The target is a bacterial cupin domain-containing protein: MTLGRTIIRPGKRSPRHRHNTCEEVLYVLRGRVRHSVGEESVVLESGDTLTITAGVFHNAANIGHEDADVIVAYSTGQRDFELEQP

The starting nanobody, numbered sequentially along its chain, is: QVQLQESGGGLVQAGGSLRLSCAASGSIEDMIFMGWYRQAPGKEREFVAGIIWGDIPLYADSVKGRFTISRDNAKNTVYLQMNSLKPEDTAVYYCAVDEHWDFWDDDGYRTDPDYWGQGTQVTVSS

Predicted complex (target, then binder):
Amino acid sequence: MTLGRTIIRPGKRSPRHRHNTCEEVLYVLRGRVRHSVGEESVVLESGDTLTITAGVFHNAANIGHEDADVIVAYSTGQRDFELEQP
Amino acid sequence: QVQLQESGGGLVQAGGSLRLSCAASGSIEDMIFMGWYRQAPGKEREFVAGIIWGDIPLYADSVKGRFTISRDNAKNTVYLQMNSLKPEDTAVYYCAVDEHWDFWDDDGYRTDPDYWGQGTQVTVSS
């Protein structure tokens, strides 16, 4: 199990990527993000969670006016990382 | 505050090798990205190679297969092994660190890293 924290500045986004060997659960501490999951997306705000299954491309876009501050848990201690467009 | 100390630059003949290192010190929390950029005279600074979470390497296409990036997490140090050097690799090489997950966008354009080193010159003679 890996626990991390990510910060995305207003108007910016994380790279589109996937983890083939683990699931990911995220919790939004602050901010407002549009989170892609495969071909779909969802808007998340403070207190919201999202589960992303292994192998699904995803990213988060900060659509708010403050830093998006997100806690992320991965189901492995040895996460892989694959960019959609390396 | 993060301070970056680069070393390992110099003059080398085409086909030769150099190893750059960059040590990070200071308030080092949540370093998402640590890596190298370079700037040749009259050109814009460009990404070379970096390591993100879980020691995952990223490389610019121009250096794939020739350069290898590695990290010693205990020392907060990143190394760039540069093999098969070409005159076009001549540049000032800058170490960079970023603490934000937005350092690499979908368009391949990089957000300016939070911290930069002073640069080390690499010169490859023909």
């Amino acid at each position: 199990m890996t626990l991390g924290r990510t910060i995305i500045r207003p108007g910016k986004r994380s790279p589109r990527h996937r983890h083939n060997t683990c699931e990911e659960v995220l919790y939004v501490l602050r901010g407002r993000v549009r989170h892609s999951v495969g071909e779909e997306s969802v808007v998340l705000e403070s207190g919201d969670t999202l589960t992303i299954t292994a192998g699904v491309f995803h990213n988060a876009a900060n659509i708010g006016h403050e830093d998006a501050d997100v806690i992320v848990a991965y189901s492995t201690g040895q996460r892989d990382f694959e960019l959609e467009q390396p | 505050q993060v301070q970056l100390q680069e070393s390992g630059g110099g003059l080398v003949q085409a086909g030769g090798s150099l190893r750059l290192s960059c040590a990070a010190s200071g308030s080092i929390e949540d370093m998402i990205f640590m890596g190298w950029y370079r700037q040749a005279p009259g050109k814009e600074r460009e990404f070379v190679a970096g390591i993100i979470w879980g020691d995952i390497p990223l490389y610019a296409d121009s250096v794939k297969g020739r350069f290898t990036i590695s990290r010693d997490n205990a020392k907060n140090t990143v190394y760039l092994q540069m093999n098969s050097l070409k005159p076009e690799d001549t540049a000032v090489y800058y170490c960079a660190v970023d603490e934000h997950w937005d350092f690499w966008d979908d368009d391949g354009y990089r957000t300016d890293p939070d911290y930069w080193g002073q640069g080390t010159q690499v010169t490859v003679s023909s």

All structures here are predicted, and every effect comes from scoring a modelled interface, with nothing measured.

## Mutant 1: F33L

F33L is superior to the starting design by the score. This CDR1 position makes no persistent contact with the target as either phenylalanine or leucine, so the contacts do not explain the gain. The smaller hydrophobic side chain may affect how the nanobody's own loops settle. The mutant becomes the working design.

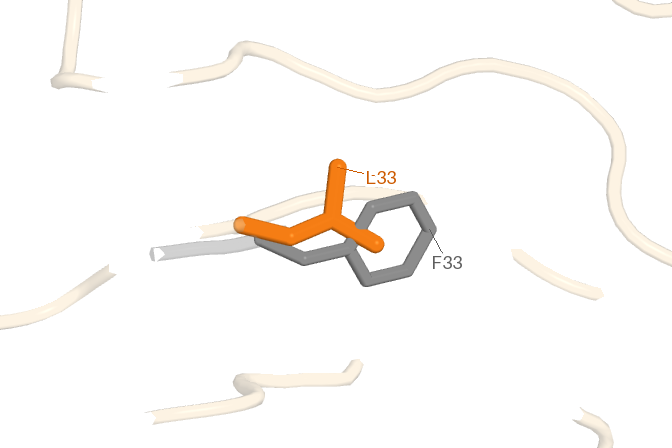
Close-up of F33L with the old side chain in gray and the new one in orange; target residues are blue in these views, but none is near enough to appear here. In every panel, a dashed line is a polar contact in that particular model; a bond that most other predictions lack is treated as absent in the text.

## Mutant 2: W101D

W101D, in CDR3, is predicted to stabilize the complex. Trp101 lies against the target's Thr6, Ile8, Ser14, His17 and Phe81, and its backbone forms a hydrogen bond with that of target Ile7. Aspartate keeps this bond and the Thr6 contact, gives up the other packing, and adds a second hydrogen bond to the Ile7 backbone.

CDR2 adjusts as well. The nanobody's Trp53 leaves target His19 and Arg79 for His17 and Leu83, while its Ile52 trades Phe81 for Leu83. A short polar residue probably grips the target strand better while making room for Trp53. W101D is carried forward.

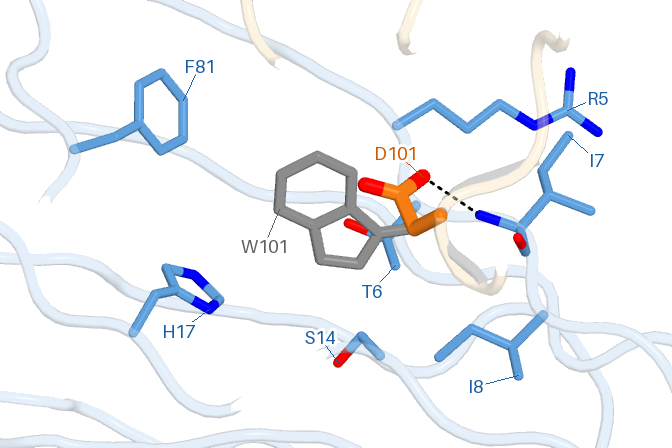
W101D among target Thr6, Ile7, Ile8, Ser14, His17 and Phe81.

## Mutant 3: D102W

With D102W, the mutant is far inferior to the working design by the score. Asp102 in CDR3 rests against the target's Ile8, Arg9 and Lys12, and holds Arg9 through both a salt bridge and a hydrogen bond to its backbone. The tryptophan mutant has no reliably predicted placement on the target. A large, uncharged ring is presumably a poor substitute for a compact acid between basic residues.

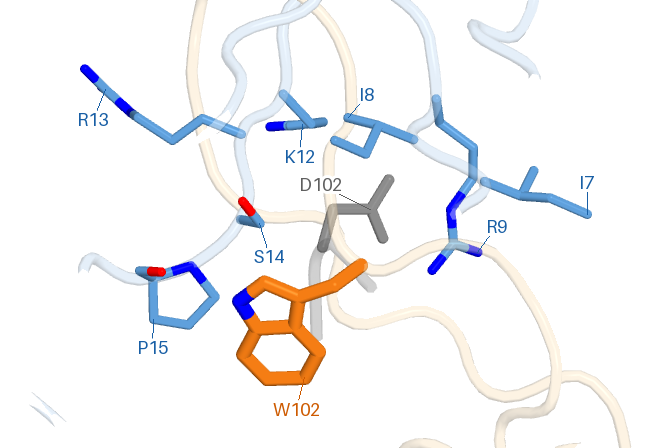
D102W laid onto the working design's pose, near target Ile8, Arg9, Lys12 and Arg13.

## Mutant 4: D102T

D102T is predicted to destabilize the complex severely, and the binding arrangement becomes uncertain. Threonine is close to aspartate in size and can form hydrogen bonds, but it cannot make the salt bridge to target Arg9. Being small and polar appears to be insufficient here, and the working design keeps Asp102.

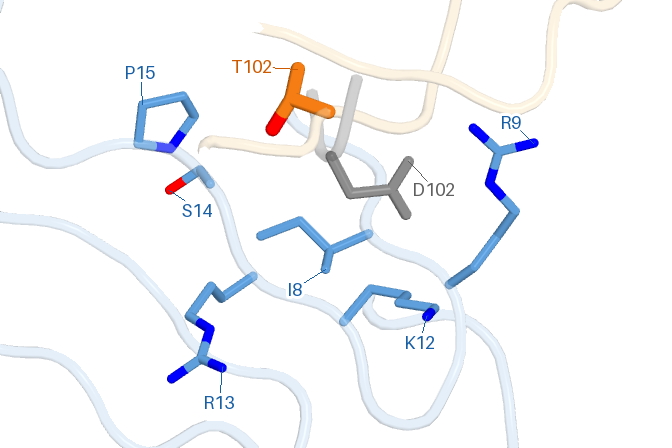
D102T superimposed on the working design's pose, beside target Ile8, Arg9 and Lys12.

## Mutant 5: D101H

The score rates D101H as far inferior. Asp101 touches the target's Thr6 and makes hydrogen bonds to the Ile7 backbone, whereas the histidine mutant yields no dependable model of the complex. Size alone cannot be the cause, since the larger tryptophan was accommodated here. Histidine may offer neither aspartate's bonding geometry nor tryptophan's broad packing.

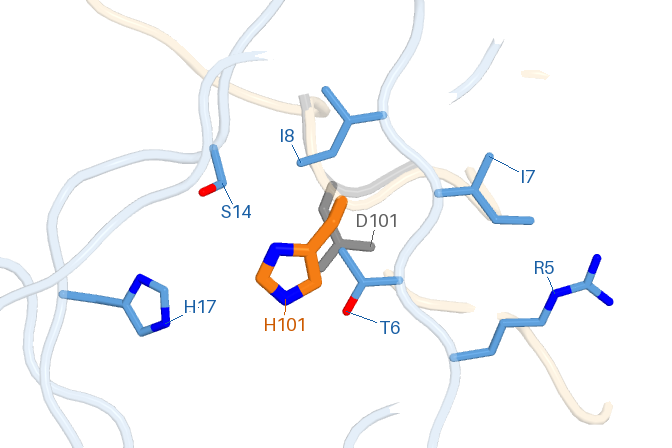
D101H with target Thr6, Ile7, Ile8, Ser14 and His17.

## Mutant 6: I32K

I32K is predicted to stabilize the complex greatly. Ile32 in CDR1 has no lasting contact with the target, but lysine reaches the backbone of target Arg5 and forms a hydrogen bond. Elsewhere in the nanobody, Ile56 gains a contact with target Leu83, and Asp105 stops resting against target Arg13.

Lysine's long, flexible side chain probably adds an anchor on the same strand that CDR3 holds. Its positive charge is tolerated near an arginine, perhaps because its partner is the backbone. This mutant is the new working design.

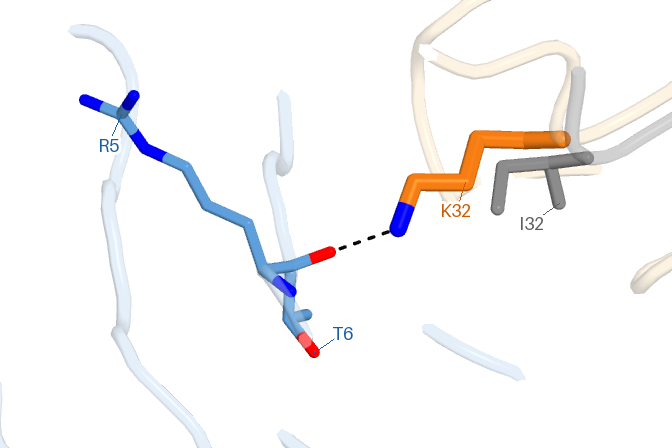
I32K next to target Arg5 and Thr6.

## Mutant 7: F103E

A large destabilization of the complex is predicted for F103E. Phe103 in CDR3 sits against the target's Pro15, a favorable pairing of an aromatic face with a proline ring. With glutamate, the nanobody's position on the target is no longer well defined. Although target Lys12 and Arg13 are nearby, an extra acid apparently cannot make up for the lost nonpolar contact, so Phe103 stays.

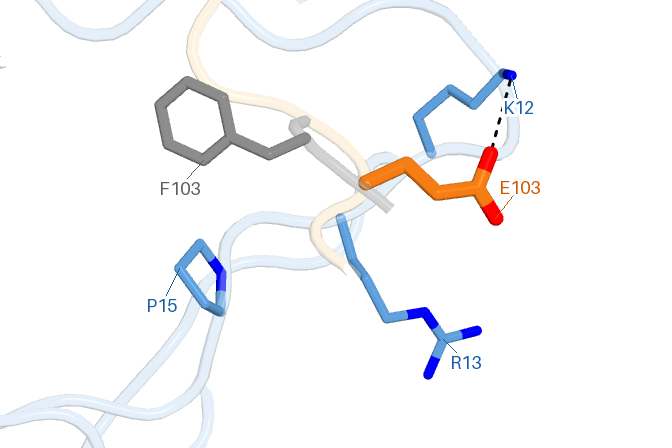
F103E near target Lys12, Arg13 and Pro15.

## Mutant 8: D102Y

By the score, D102Y is greatly inferior to the working design, and no trustworthy binding mode emerges. Tyrosine has a hydroxyl for hydrogen bonding, but it sits at the far end of a bulky, neutral ring. It is unlikely to reproduce Asp102's close hold on the backbone and charged side chain of target Arg9.

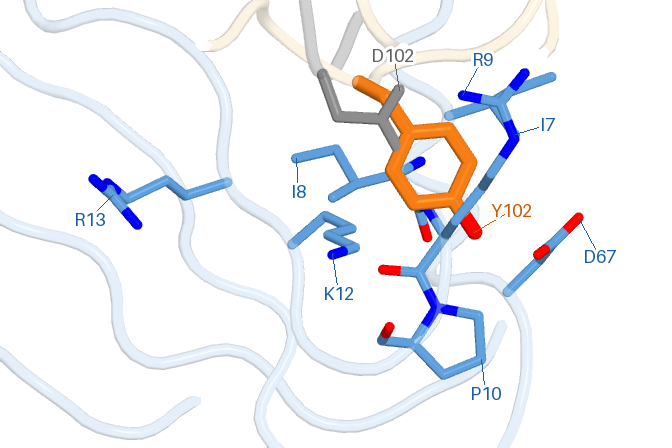
D102Y placed on the working design's pose, with target Ile8, Arg9, Pro10, Lys12 and Arg13.

## Mutant 9: D98Q

D98Q is predicted to destabilize the complex. Asp98 in CDR3 forms another salt bridge with the target's Arg9, which the neutral glutamine only grazes. The nanobody's His100 also loses its hydrogen bond to Arg9, and its Trp104 loses contact with target Leu83.

There are some compensations: nanobody Phe103 and Trp104 gain backbone hydrogen bonds with target Arg13, and nanobody Arg110 no longer holds its positive charge near Arg9. These seem not to cover the loss of the salt bridge, and Asp98 is retained.

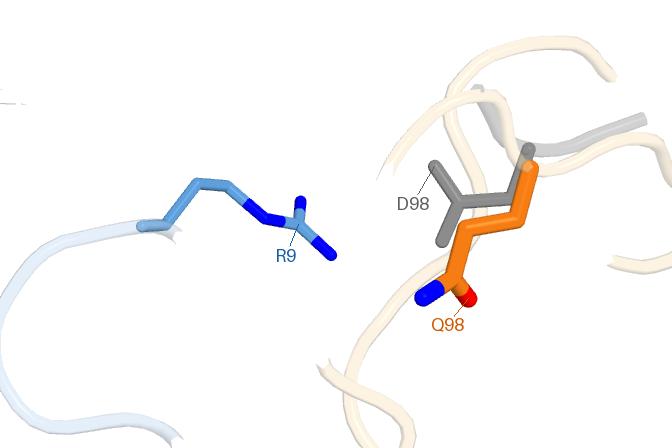
D98Q beside target Arg9.

## Mutant 10: D98E

D98E proves far inferior by the score. Glutamate preserves the charge that pairs Asp98 with target Arg9, yet the complex cannot be modelled with confidence. One extra methylene may put the carboxylate in the wrong place or disturb the loop. With no reliable contacts to inspect, it is unclear why this fares worse than glutamine.

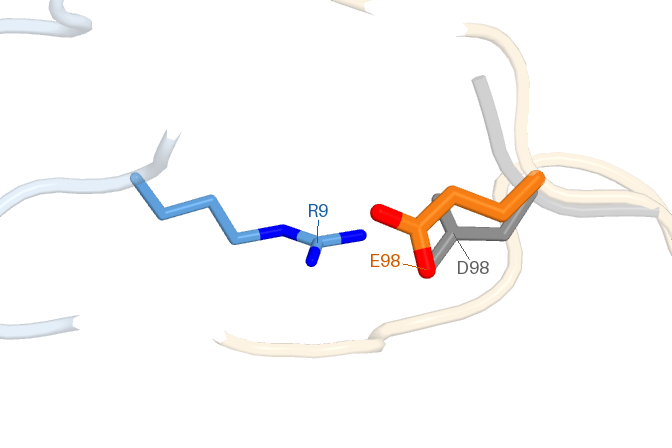
D98E overlaid on the working design's pose, next to target Arg9.

## Mutant 11: W53Y

W53Y is predicted to destabilize the complex strongly. In the working design, Trp53 of CDR2 spans the target's Pro15, His17, Phe81 and Leu83, but tyrosine reaches only Phe81. The nanobody's Arg110 also loses its packing against target Arg9 and Lys12. The likely explanation is that a single aromatic ring cannot cover a patch that suits the broader indole.

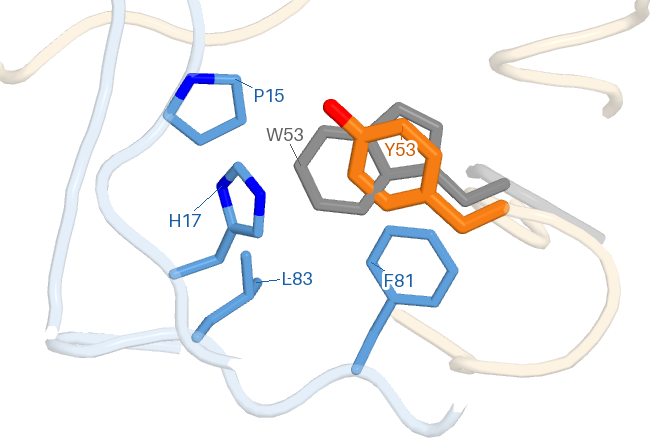
W53Y facing target Pro15, His17, Phe81 and Leu83.

## Mutant 12: D102E

The D102E mutant is much inferior to the working design by the score. Glutamate retains the salt bridge to target Arg9 and still lies against Arg9 and Lys12. However, it loses the Ile8 contact and the hydrogen bond to the Arg9 backbone, and nanobody Arg110 comes away from Arg9 and Lys12. Charge alone thus seems insufficient: aspartate's shorter reach probably lets it engage backbone and side chain together.

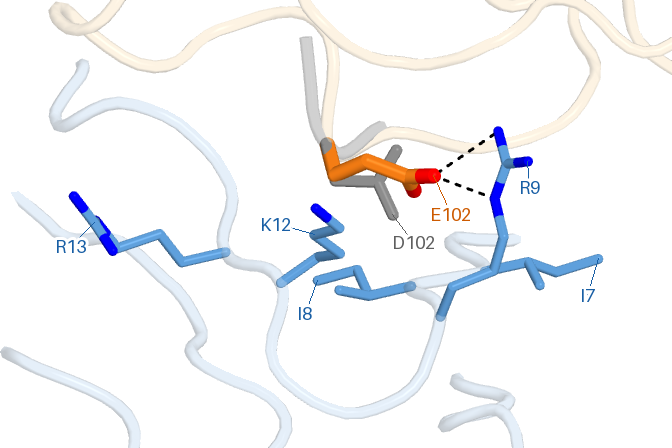
D102E among target Ile8, Arg9, Lys12 and Arg13.

## Mutant 13: D98N

For D98N, the prediction is a less stable complex. Asparagine has nearly the shape of aspartate, but makes only a marginal contact with target Arg9 in place of the salt bridge. As with glutamine, the nanobody loses the His100 hydrogen bond to Arg9 and the Trp104 contact with target Leu83, while the like-charge approach of its Arg110 to Arg9 disappears. Together, the substitutions at position 98 suggest that both negative charge and short length matter.

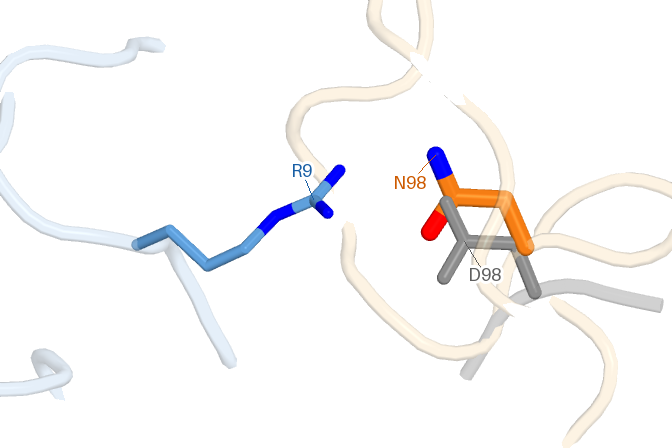
D98N alongside target Arg9.

## Mutant 14: D106F

D106F scores as far inferior. Asp106 in CDR3 makes a salt bridge with the target's Arg13, and the phenylalanine mutant has no convincing docked arrangement. Aromatic rings can stack against arginine, but this position appears to depend on the charge pair. The working design is unchanged.

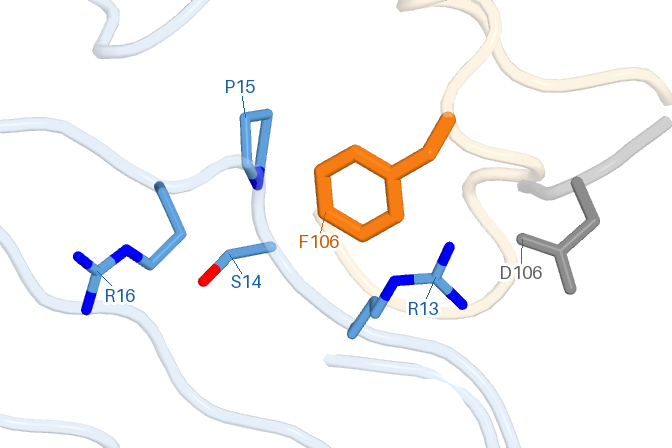
D106F mapped onto the working design's pose, near target Arg13, Ser14, Pro15 and Arg16.

## Mutant 15: W53V

The complex is predicted to be heavily destabilized by W53V. Valine keeps the contact with target Phe81 but loses Pro15, His17 and Leu83. The neighboring Ile52 of the nanobody picks up Phe81, while its Arg110 loses packing against target Lys12. As with tyrosine, the smaller side chain leaves much of the patch uncovered, suggesting that hydrophobicity without tryptophan's breadth is not enough.

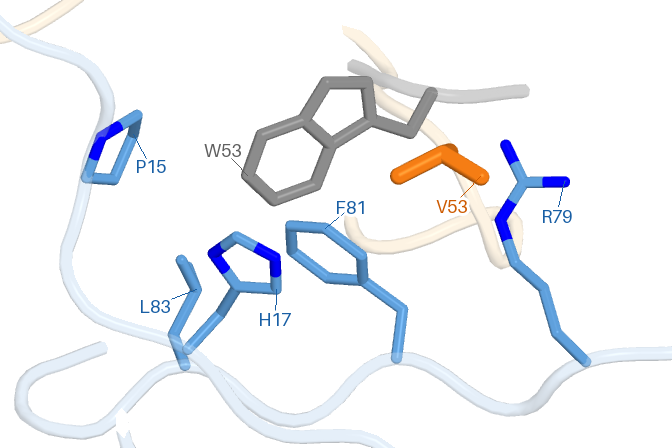
W53V opposite target Pro15, His17, Phe81 and Leu83.

## Mutant 16: D102N

D102N is inferior by a wide margin in the score. Asparagine preserves the packing against target Ile8, Arg9 and Lys12 and the hydrogen bond to the Arg9 backbone, but lacks the salt bridge. Nanobody Trp104 also loses target Leu83, and nanobody Arg110 no longer rests on Arg9 or brings its charge close to Lys12.

This result complements D102E. Keeping the charge without the shape, or the shape without the charge, is costly either way, so position 102 appears to need both.

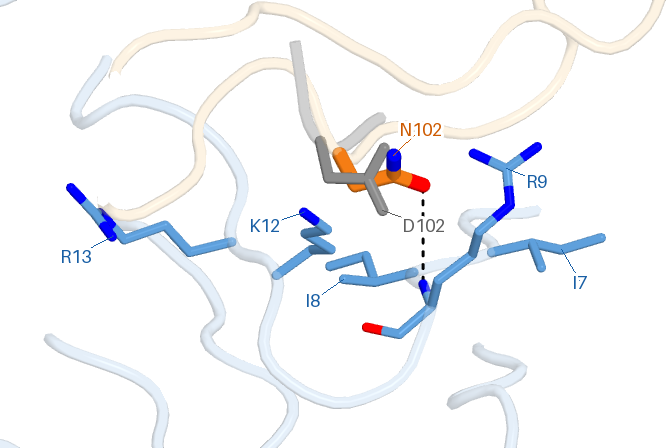
D102N with target Ile8, Arg9, Lys12 and Arg13.

## Mutant 17: I52L

I52L is predicted to destabilize the complex. Ile52 in CDR2 only brushes the target's Leu83, whereas leucine settles against Phe81. Meanwhile, nanobody His100 loses its hydrogen bond to target Arg9, and nanobody Arg110 loses its packing on that residue. The different branching may shift the binder enough to trade contacts at Arg9 for a local hydrophobic one. Ile52 is kept.

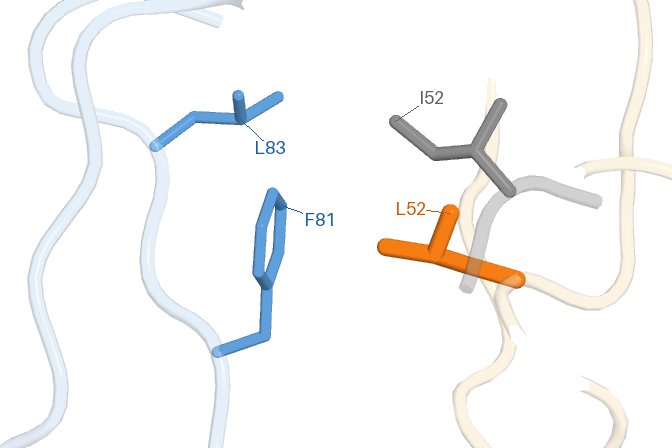
I52L near target Phe81 and Leu83.

## Final design and the target's preferences

The best design overall is mutant 6, carrying I32K+F33L+W101D. It is far superior to the starting design by the score, and its interface is predicted with confidence.

Its sequence is: QVQLQESGGGLVQAGGSLRLSCAASGSIEDMKLMGWYRQAPGKEREFVAGIIWGDIPLYADSVKGRFTISRDNAKNTVYLQMNSLKPEDTAVYYCAVDEHDDFWDDDGYRTDPDYWGQGTQVTVSS

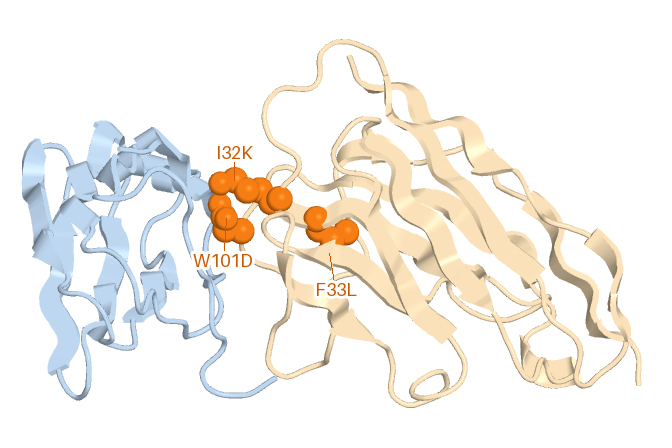
The whole final complex, with the target in pale blue, the nanobody in pale orange and the side chains that differ from the start as orange spheres.

The predictions favor a binder that meets the target's basic loop with short acidic side chains. Target Arg9 is the hub, forming salt bridges with nanobody Asp98, Asp102 and Asp114 and hydrogen bonds with His100 and the Asp112 backbone. Nanobody Asp105 pairs with target Lys12, and Asp106 with target Arg13. Of these positions, only 98, 102 and 106 were varied, and each favors its aspartate.

Along the target strand from Arg5 to Ile8, the predictions favor polar residues that bond to the backbone: Lys32 to target Arg5, and Asp101 to target Ile7. Leucine is preferred to phenylalanine at nanobody position 33, though it makes no steady contact.

The target patch of Pro15, His17, Phe81 and Leu83 favors broad aromatic coverage. Nanobody Trp53 spans it, supported by Ile56, Phe103 and Trp104.

The changes to avoid, according to the predictions, are neutralizing or lengthening Asp98 or Asp102, replacing Asp106 with a hydrophobic ring, shrinking Trp53, and putting histidine at position 101 or an acid at 103. Even conservative exchanges, such as aspartate to glutamate or Ile52 to leucine, are predicted to weaken binding.